The target is a 4'-phosphopantetheinyl transferase domain-containing protein from Chryseobacterium.

Target sequence: MEVWAGYSFLHQTDEQQLEKQFARLPAHITEPVYRYKIPVDRTGRMISRMLLETLIKKYFPYQGFSWDDYRKEASSKPYFEGSDIRFSSAHHEEMSIVCITAGKTCGIDSEVLKPIDPYLYSDFLHAEEKGFITGRKDPVQSFYDIWTRKEAVLKASGLGIRCELNSIDAHADTVTVNNHSYYTKPVFLPGKMVTHIAAPEIIDQLYLEEIRF

Starting binder: HFIDEYFDRPISDDDAELRAFFAEILAEYVYRKDFLGYADEAESRRKAREIARDIMSKASLVYVRALARQYEAGSADAIEFLLSRLLDGYLD

This is the structural model for those sequences.
Amino acid sequence: MEVWAGYSFLHQTDEQQLEKQFARLPAHITEPVYRYKIPVDRTGRMISRMLLETLIKKYFPYQGFSWDDYRKEASSKPYFEGSDIRFSSAHHEEMSIVCITAGKTCGIDSEVLKPIDPYLYSDFLHAEEKGFITGRKDPVQSFYDIWTRKEAVLKASGLGIRCELNSIDAHADTVTVNNHSYYTKPVFLPGKMVTHIAAPEIIDQLYLEEIRF
Amino acid sequence: HFIDEYFDRPISDDDAELRAFFAEILAEYVYRKDFLGYADEAESRRKAREIARDIMSKASLVYVRALARQYEAGSADAIEFLLSRLLDGYLD
Repeated sequence: MEVWAGYSFLHQTDEQQLEKQFARLPAHITEPVYRYKIPVDRTGRMISRMLLETLIKKYFPYQGFSWDDYRKEASSKPYFEGSDIRFSSAHHEEMSIVCITAGKTCGIDSEVLKPIDPYLYSDFLHAEEKGFITGRKDPVQSFYDIWTRKEAVLKASGLGIRCELNSIDAHADTVTVNNHSYYTKPVFLPGKMVTHIAAPEIIDQLYLEEIRF
Repeated sequence: HFIDEYFDRPISDDDAELRAFFAEILAEYVYRKDFLGYADEAESRRKAREIARDIMSKASLVYVRALARQYEAGSADAIEFLLSRLLDGYLD
């Protein structure tokens, strides 16, 4: 399947231009984001909304895109009602990224690579994942590879915060959740971060681009 | 870190009591995010408690027990990481 992804670095974003563009979106999209006081949380979400609009208008111009169809239920994955467009987003202190697909679910996760002790997160790891991380030359890198695969698959599946993360084995790039197979792919981005996408079919083509606001 | 102020309080090994305890911490975290944007502090805190209780009622036991473990280890950064993930999963 094909996946389109767009990303923007927070440090390289013209905040005045971003805010001008973002303010043109409907109030039900802008008001929840404006309430975030911490700049990374607010700016990261502004960027992800603008990335989503930009990608949809660029790659699906004939689909009749409208923010009026945007739905977000508590603890559930957001979607466009009545649309074949599927999307997932991630952000952190360095960057925001959005992926979109046609007709098939997708998930994306991105984390800043930090010098952590993977054992501190062992409650979220499957037994196979623990064995894999322990046997690696770089356990921290292996942890973030596994973690971002798990998170991407979780987002693609739509299970949310109810999912027992330690029941998901993401030590390899094919992951099974509730008898459904998900295929993961690393996204290679500039900087010290780890990013994965997940989908229910093999990702043959990833169209990755930097978008600047 | 505001979470450091909680570590003097003992926690239960009962899952329902753990959910209630971490709902209190999560309510403070939600309030500090101030994404509610209300001028009335009492209303902002009331809404933060509603959100936090709803999140903790829905969160899997692995989250609740991981929070408890990080709390016993005194790791404010790990608790904040877990709370931020729960909140983002609820909102985004």

Every structure here is modelled, and every verdict on binding comes from a prediction rather than a measurement.

## Mutant 1: S60V

Q: Binder Ser60, in a loop, hydrogen-bonds to the target backbone at Ile161 and Cys163 and rests against Arg162 and Glu164. What does S60V do?

A: Predicted affinity falls sharply, so the starting binder remains the template. The mutant cannot be placed reliably on the target. Valine's branching close to the backbone may suit this loop poorly.

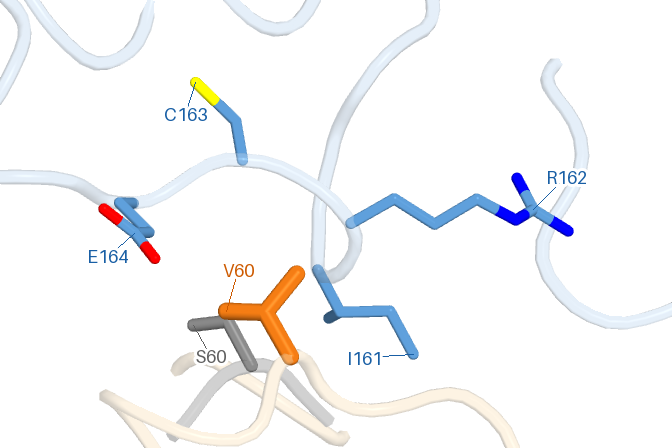
S60V beside target Ile161, Arg162, Cys163 and Glu164, with the old side chain gray, the new one orange and target residues blue. Dashes in these pictures mark polar contacts in a single prediction; the text follows the consensus of the predictions, so the two can differ.

## Mutant 2: V62A+L91A

Q: Binder Val62, in helix 4, touches target Phe124 and Glu164, while Leu91, in helix 5, grazes target Tyr36 and Lys72. How does V62A+L91A fare?

A: It scores far below the template, with no dependable binding arrangement. Lost contact around Phe124 is a plausible cause, though the edits are not separated.

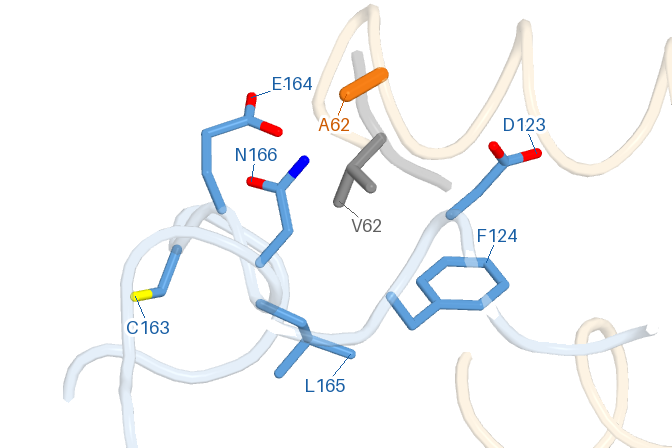
V62A among target Asp123, Phe124 and Cys163 through Asn166.

## Mutant 3: I55L

Q: Binder Ile55, in helix 3, only brushes target Ile161. Does I55L matter?

A: The calculation disfavors it. Leu55 skims target Ser75 and Ile161, but binder Lys58 loses its contact with Ile161, and Ser60 its backbone bond to it. The altered shape probably unsettles the neighboring loop.

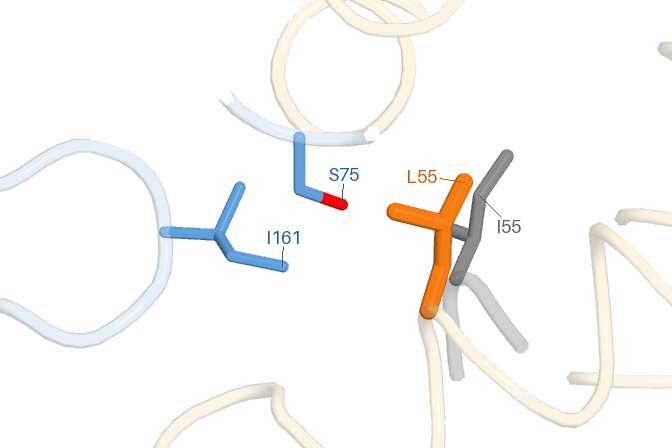
I55L near target Ser75 and Ile161.

## Mutant 4: F81Y

Q: Binder Phe81, in helix 5, lies against target Tyr121 and Trp147. What comes of adding a hydroxyl with F81Y?

A: Predicted affinity rises greatly, and this mutant becomes the template. Tyr81 keeps both aromatic contacts and hydrogen-bonds to target Glu111 and Trp147, while binder Ala78 and Leu82 now reach Tyr121. In this template, the polar anchor may help seat the helix.

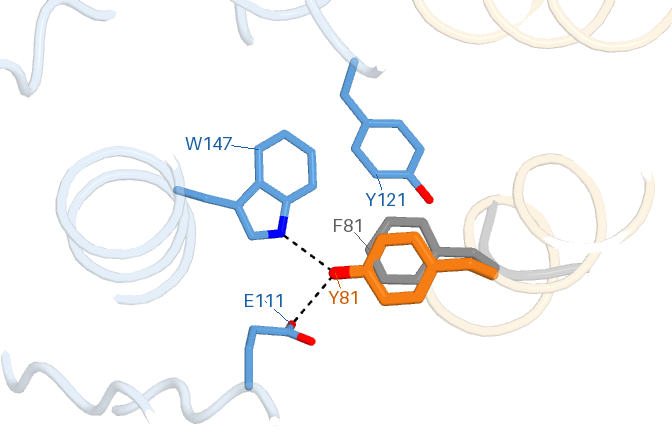
F81Y with target Glu111, Tyr121 and Trp147.

## Mutant 5: D34L+Y38D

Q: Binder Asp34, in helix 2, contacts target Lys37, and the binder's loop residue Tyr38 has no steady partner. Where does D34L+Y38D land?

A: It comes out ahead in the prediction and is carried forward. Leu34 leans on target Arg35 and Tyr36, with a backbone hydrogen bond to Arg35, and Asp38 forms salt bridges with Arg35 and Lys37. Binder Lys33 gains a backbone bond to Lys37. Nonpolar contact, an acid facing two bases, or both could be responsible.

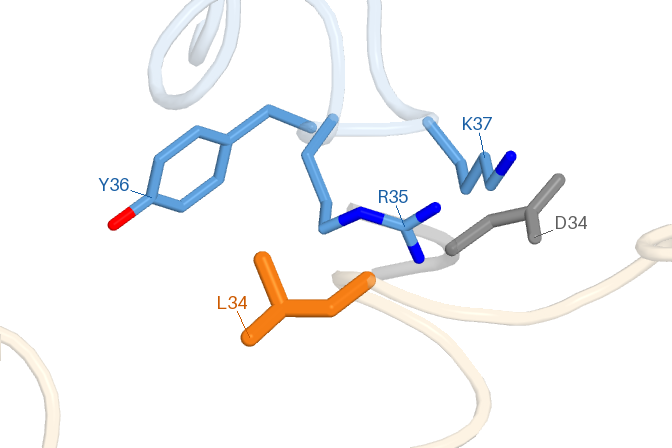
D34L beside target Arg35, Tyr36 and Lys37.

## Mutant 6: S60Y+Q70I

Q: Binder Ser60 pairs backbones with target Ile161, and Gln70, in helix 4, hydrogen-bonds to the backbone of target Leu120. What follows from S60Y+Q70I?

A: The mutant scores about level with the template, which stays. Both bonds disappear, but Tyr60 lies along target Arg162, Cys163 and Glu164, and Ile70 touches Leu120. New packing may offset the losses, so bulk alone seems not to explain the S60V result.

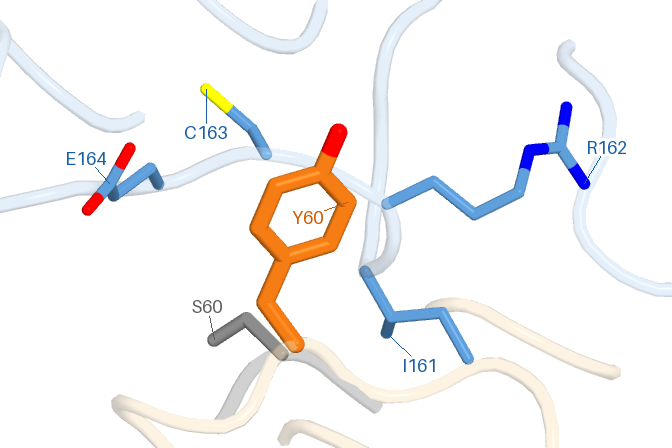
S60Y alongside target Ile161 through Glu164.

## Mutant 7: E72R+L82T

Q: Binder Glu72, in helix 4, makes no lasting target contact, while Leu82, in helix 5, meets target Tyr121 and Phe124. What about E72R+L82T?

A: The pair is predicted to boost binding and joins the template. Arg72 also lacks a steady partner, and Thr82 keeps only Phe124. Binder Arg69 gains a hydrogen bond to target Tyr119, while binder Arg85 loses its salt bridge to Glu151. These contacts do not clearly explain the gain or single out either edit.

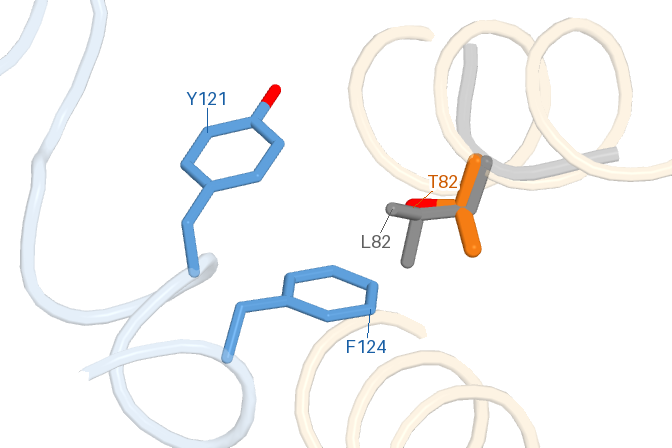
L82T near target Tyr121 and Phe124.

## Mutant 8: L91D

Q: Binder Leu91 scarcely reaches target Tyr36 and Lys72. What happens when L91D puts a charge there?

A: Predicted affinity hardly moves, and the edit is dropped. Asp91 hydrogen-bonds to Tyr36, but a bond at the rim may merely replace one to water.

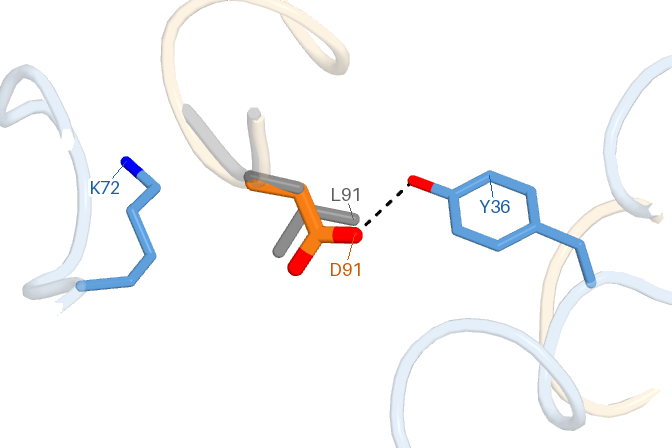
L91D with target Tyr36 and Lys72.

## Mutant 9: V62N+G89L

Q: Binder Val62 now touches target Phe124 and Asn166, and Gly89, in helix 5, brushes target Lys72, Ser75 and Ile161. How does V62N+G89L compare?

A: The calculation has no clear preference, so the template stands. Asn62 contacts target Phe124, Glu164 and Leu165, and Leu89 reaches target Leu154 and Ile161. The edits could each be neutral, or they could cancel.

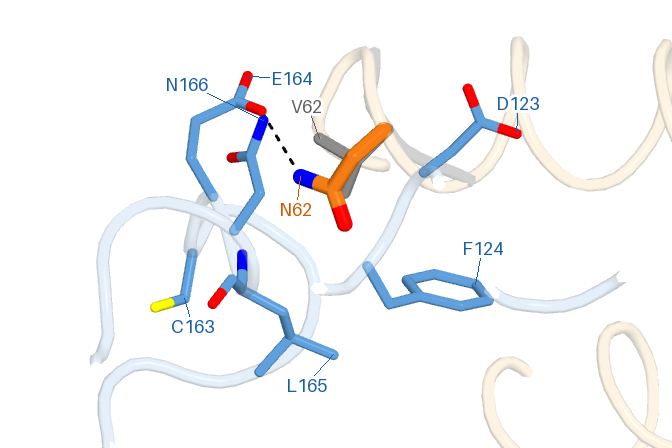
V62N among target Asp123, Phe124 and Cys163 through Asn166.

## Mutant 10: R32W+A73N

Q: Binder Arg32, in helix 2, grazes target Lys37, as Ala73, in helix 4, does target Leu120. What do the larger side chains of R32W+A73N bring?

A: Little changes in predicted binding, and neither is kept. Trp32 remains marginal, Asn73 settles against Leu120, and binder Lys33 loses its packing against target Asp41. Both positions are probably peripheral.

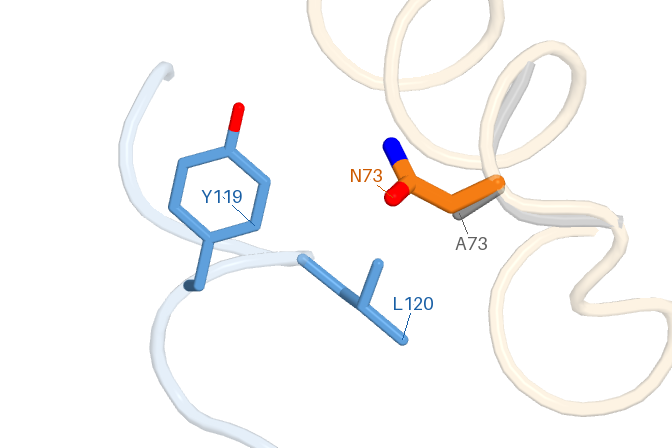
A73N near target Tyr119 and Leu120.

## Mutant 11: Y81F

Q: Binder Tyr81 hydrogen-bonds to target Glu111 and Trp147 and touches Tyr121. What does the reversal Y81F do?

A: It roughly ties in the prediction, and Tyr81 stays. Phe81 loses the hydrogen bonds but still contacts Tyr121 and Trp147. The hydroxyl's value apparently depends on the rest of the binder, in a way the contacts do not reveal.

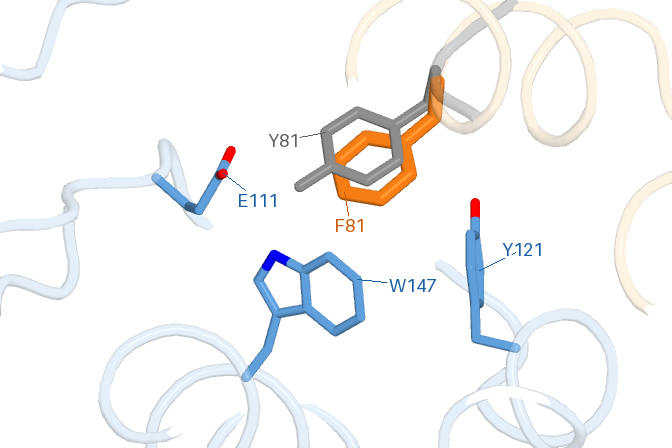
Y81F with target Glu111, Tyr121 and Trp147.

## Mutant 12: Q70Y+D88W

Q: Binder Gln70 bonds to the backbone of target Leu120, and Asp88, in helix 5, forms a salt bridge with target Arg45. How does Q70Y+D88W rank?

A: It comes out behind in the prediction. Tyr70 keeps the bond and adds target Phe124, while Trp88 leaves Arg45 for target Lys155. Binder Arg69 also loses hold of Tyr119 and Leu120. That loss or the broken salt bridge may account for the drop.

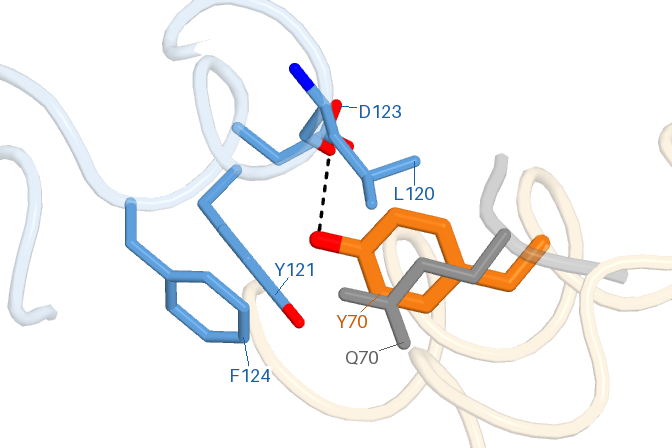
Q70Y beside target Leu120, Tyr121, Asp123 and Phe124.

## Mutant 13: K58E+L91M

Q: Binder Lys58, in helix 3, rests on target Ile161 and Arg162, and Leu91 skims target Tyr36 and Lys72. What is the effect of K58E+L91M?

A: Predicted affinity holds about steady, leaving the template unchanged. Glu58 gains a salt bridge to Arg162 and a hydrogen bond to target Ser75, and Met91 leans on Tyr36. Binder Ser60 loses its bond to target Cys163, perhaps offsetting those gains.

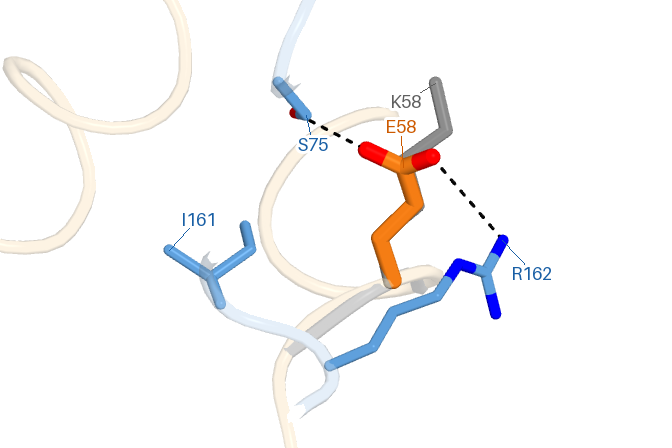
K58E with target Ser75, Ile161 and Arg162.

## Mutant 14: K58Q+V62T

Q: With binder Lys58 against target Ile161 and Arg162, and Val62 against target Phe124 and Asn166, where does K58Q+V62T stand?

A: It scores on a par with the template and is set aside. Gln58 keeps both contacts and hydrogen-bonds to target Ser75, while Thr62 trades Phe124 for target Glu164. Similarly sized polar residues seem tolerated at both positions.

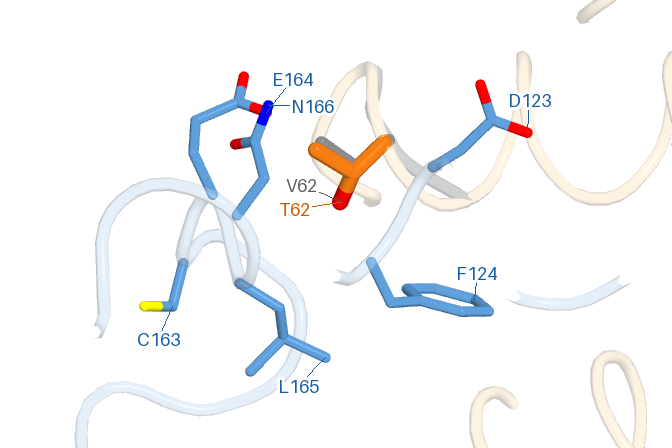
V62T among target Asp123, Phe124 and Cys163 through Asn166.

## Mutant 15: G89L

Q: Binder Gly89 lightly touches target Lys72, Ser75 and Ile161. What does G89L do alone?

A: The prediction is essentially unchanged, and Gly89 stays. Leu89 meets target Leu154 and Ile161. Binder Arg85 gains salt bridges to target Asp109 and Glu151 but nears the like-charged Lys155, which may cancel some benefit.

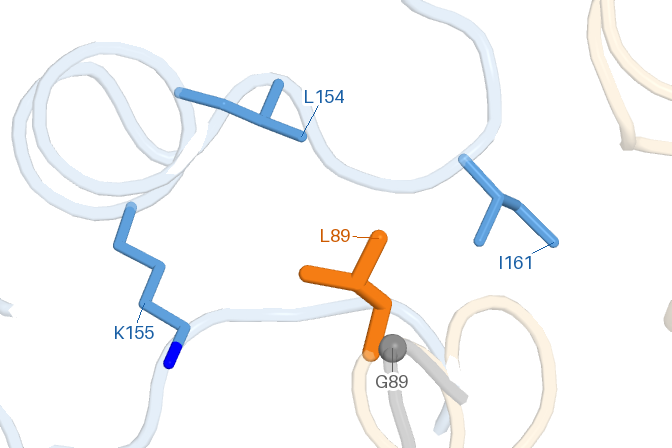
G89L near target Leu154, Lys155 and Ile161.

## What this target wants

The best design, F81Y+D34L+Y38D+E72R+L82T, scores far above the start and has a confidently predicted interface.

Final binder: HFIDEYFDRPISDDDAELRAFFAEILAEYVYRKLFLGDADEAESRRKAREIARDIMSKASLVYVRALARQYRAGSADAIEYTLSRLLDGYLD

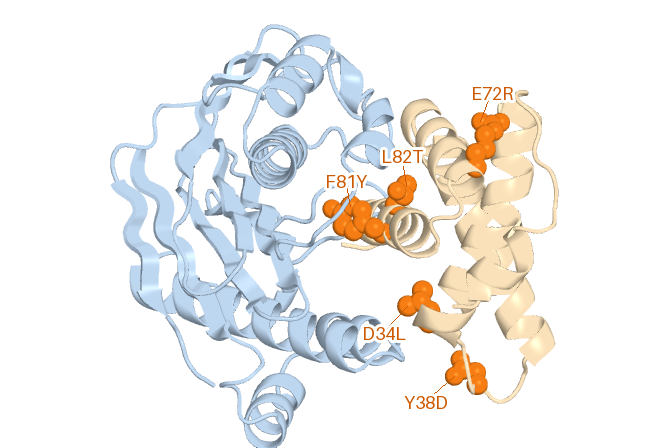
The final complex, with the target pale blue, the binder pale orange and side chains that differ from the start as orange spheres.

The predictions favor an aromatic ring at binder position 81 against target Tyr121 and Trp147. Tyrosine is the safer choice, far ahead of phenylalanine in one setting and level in another. Nearby, binder Val62, Tyr63, Ala66 and Thr82 cover target Phe124, while Arg69 and Gln70 supply polar bonds to the target's Tyr119 to Asp123 stretch. Thr82 is favored together with Arg72.

Complementary charges mark the best model: binder Asp38 faces target Arg35 and Lys37, with nonpolar Leu34 alongside; Lys33 faces target Asp41; and Asp88 and Asp92 face target Arg45. Binder Ser60 and Tyr90 pair backbones with target Ile161 and Ser75, respectively.

The calculation argues against valine at binder position 60, leucine at 55, and the pairs V62A+L91A and Q70Y+D88W. Extra contacts at 58, 73, 89 and 91 bring no clear predicted gain in the mutants tried.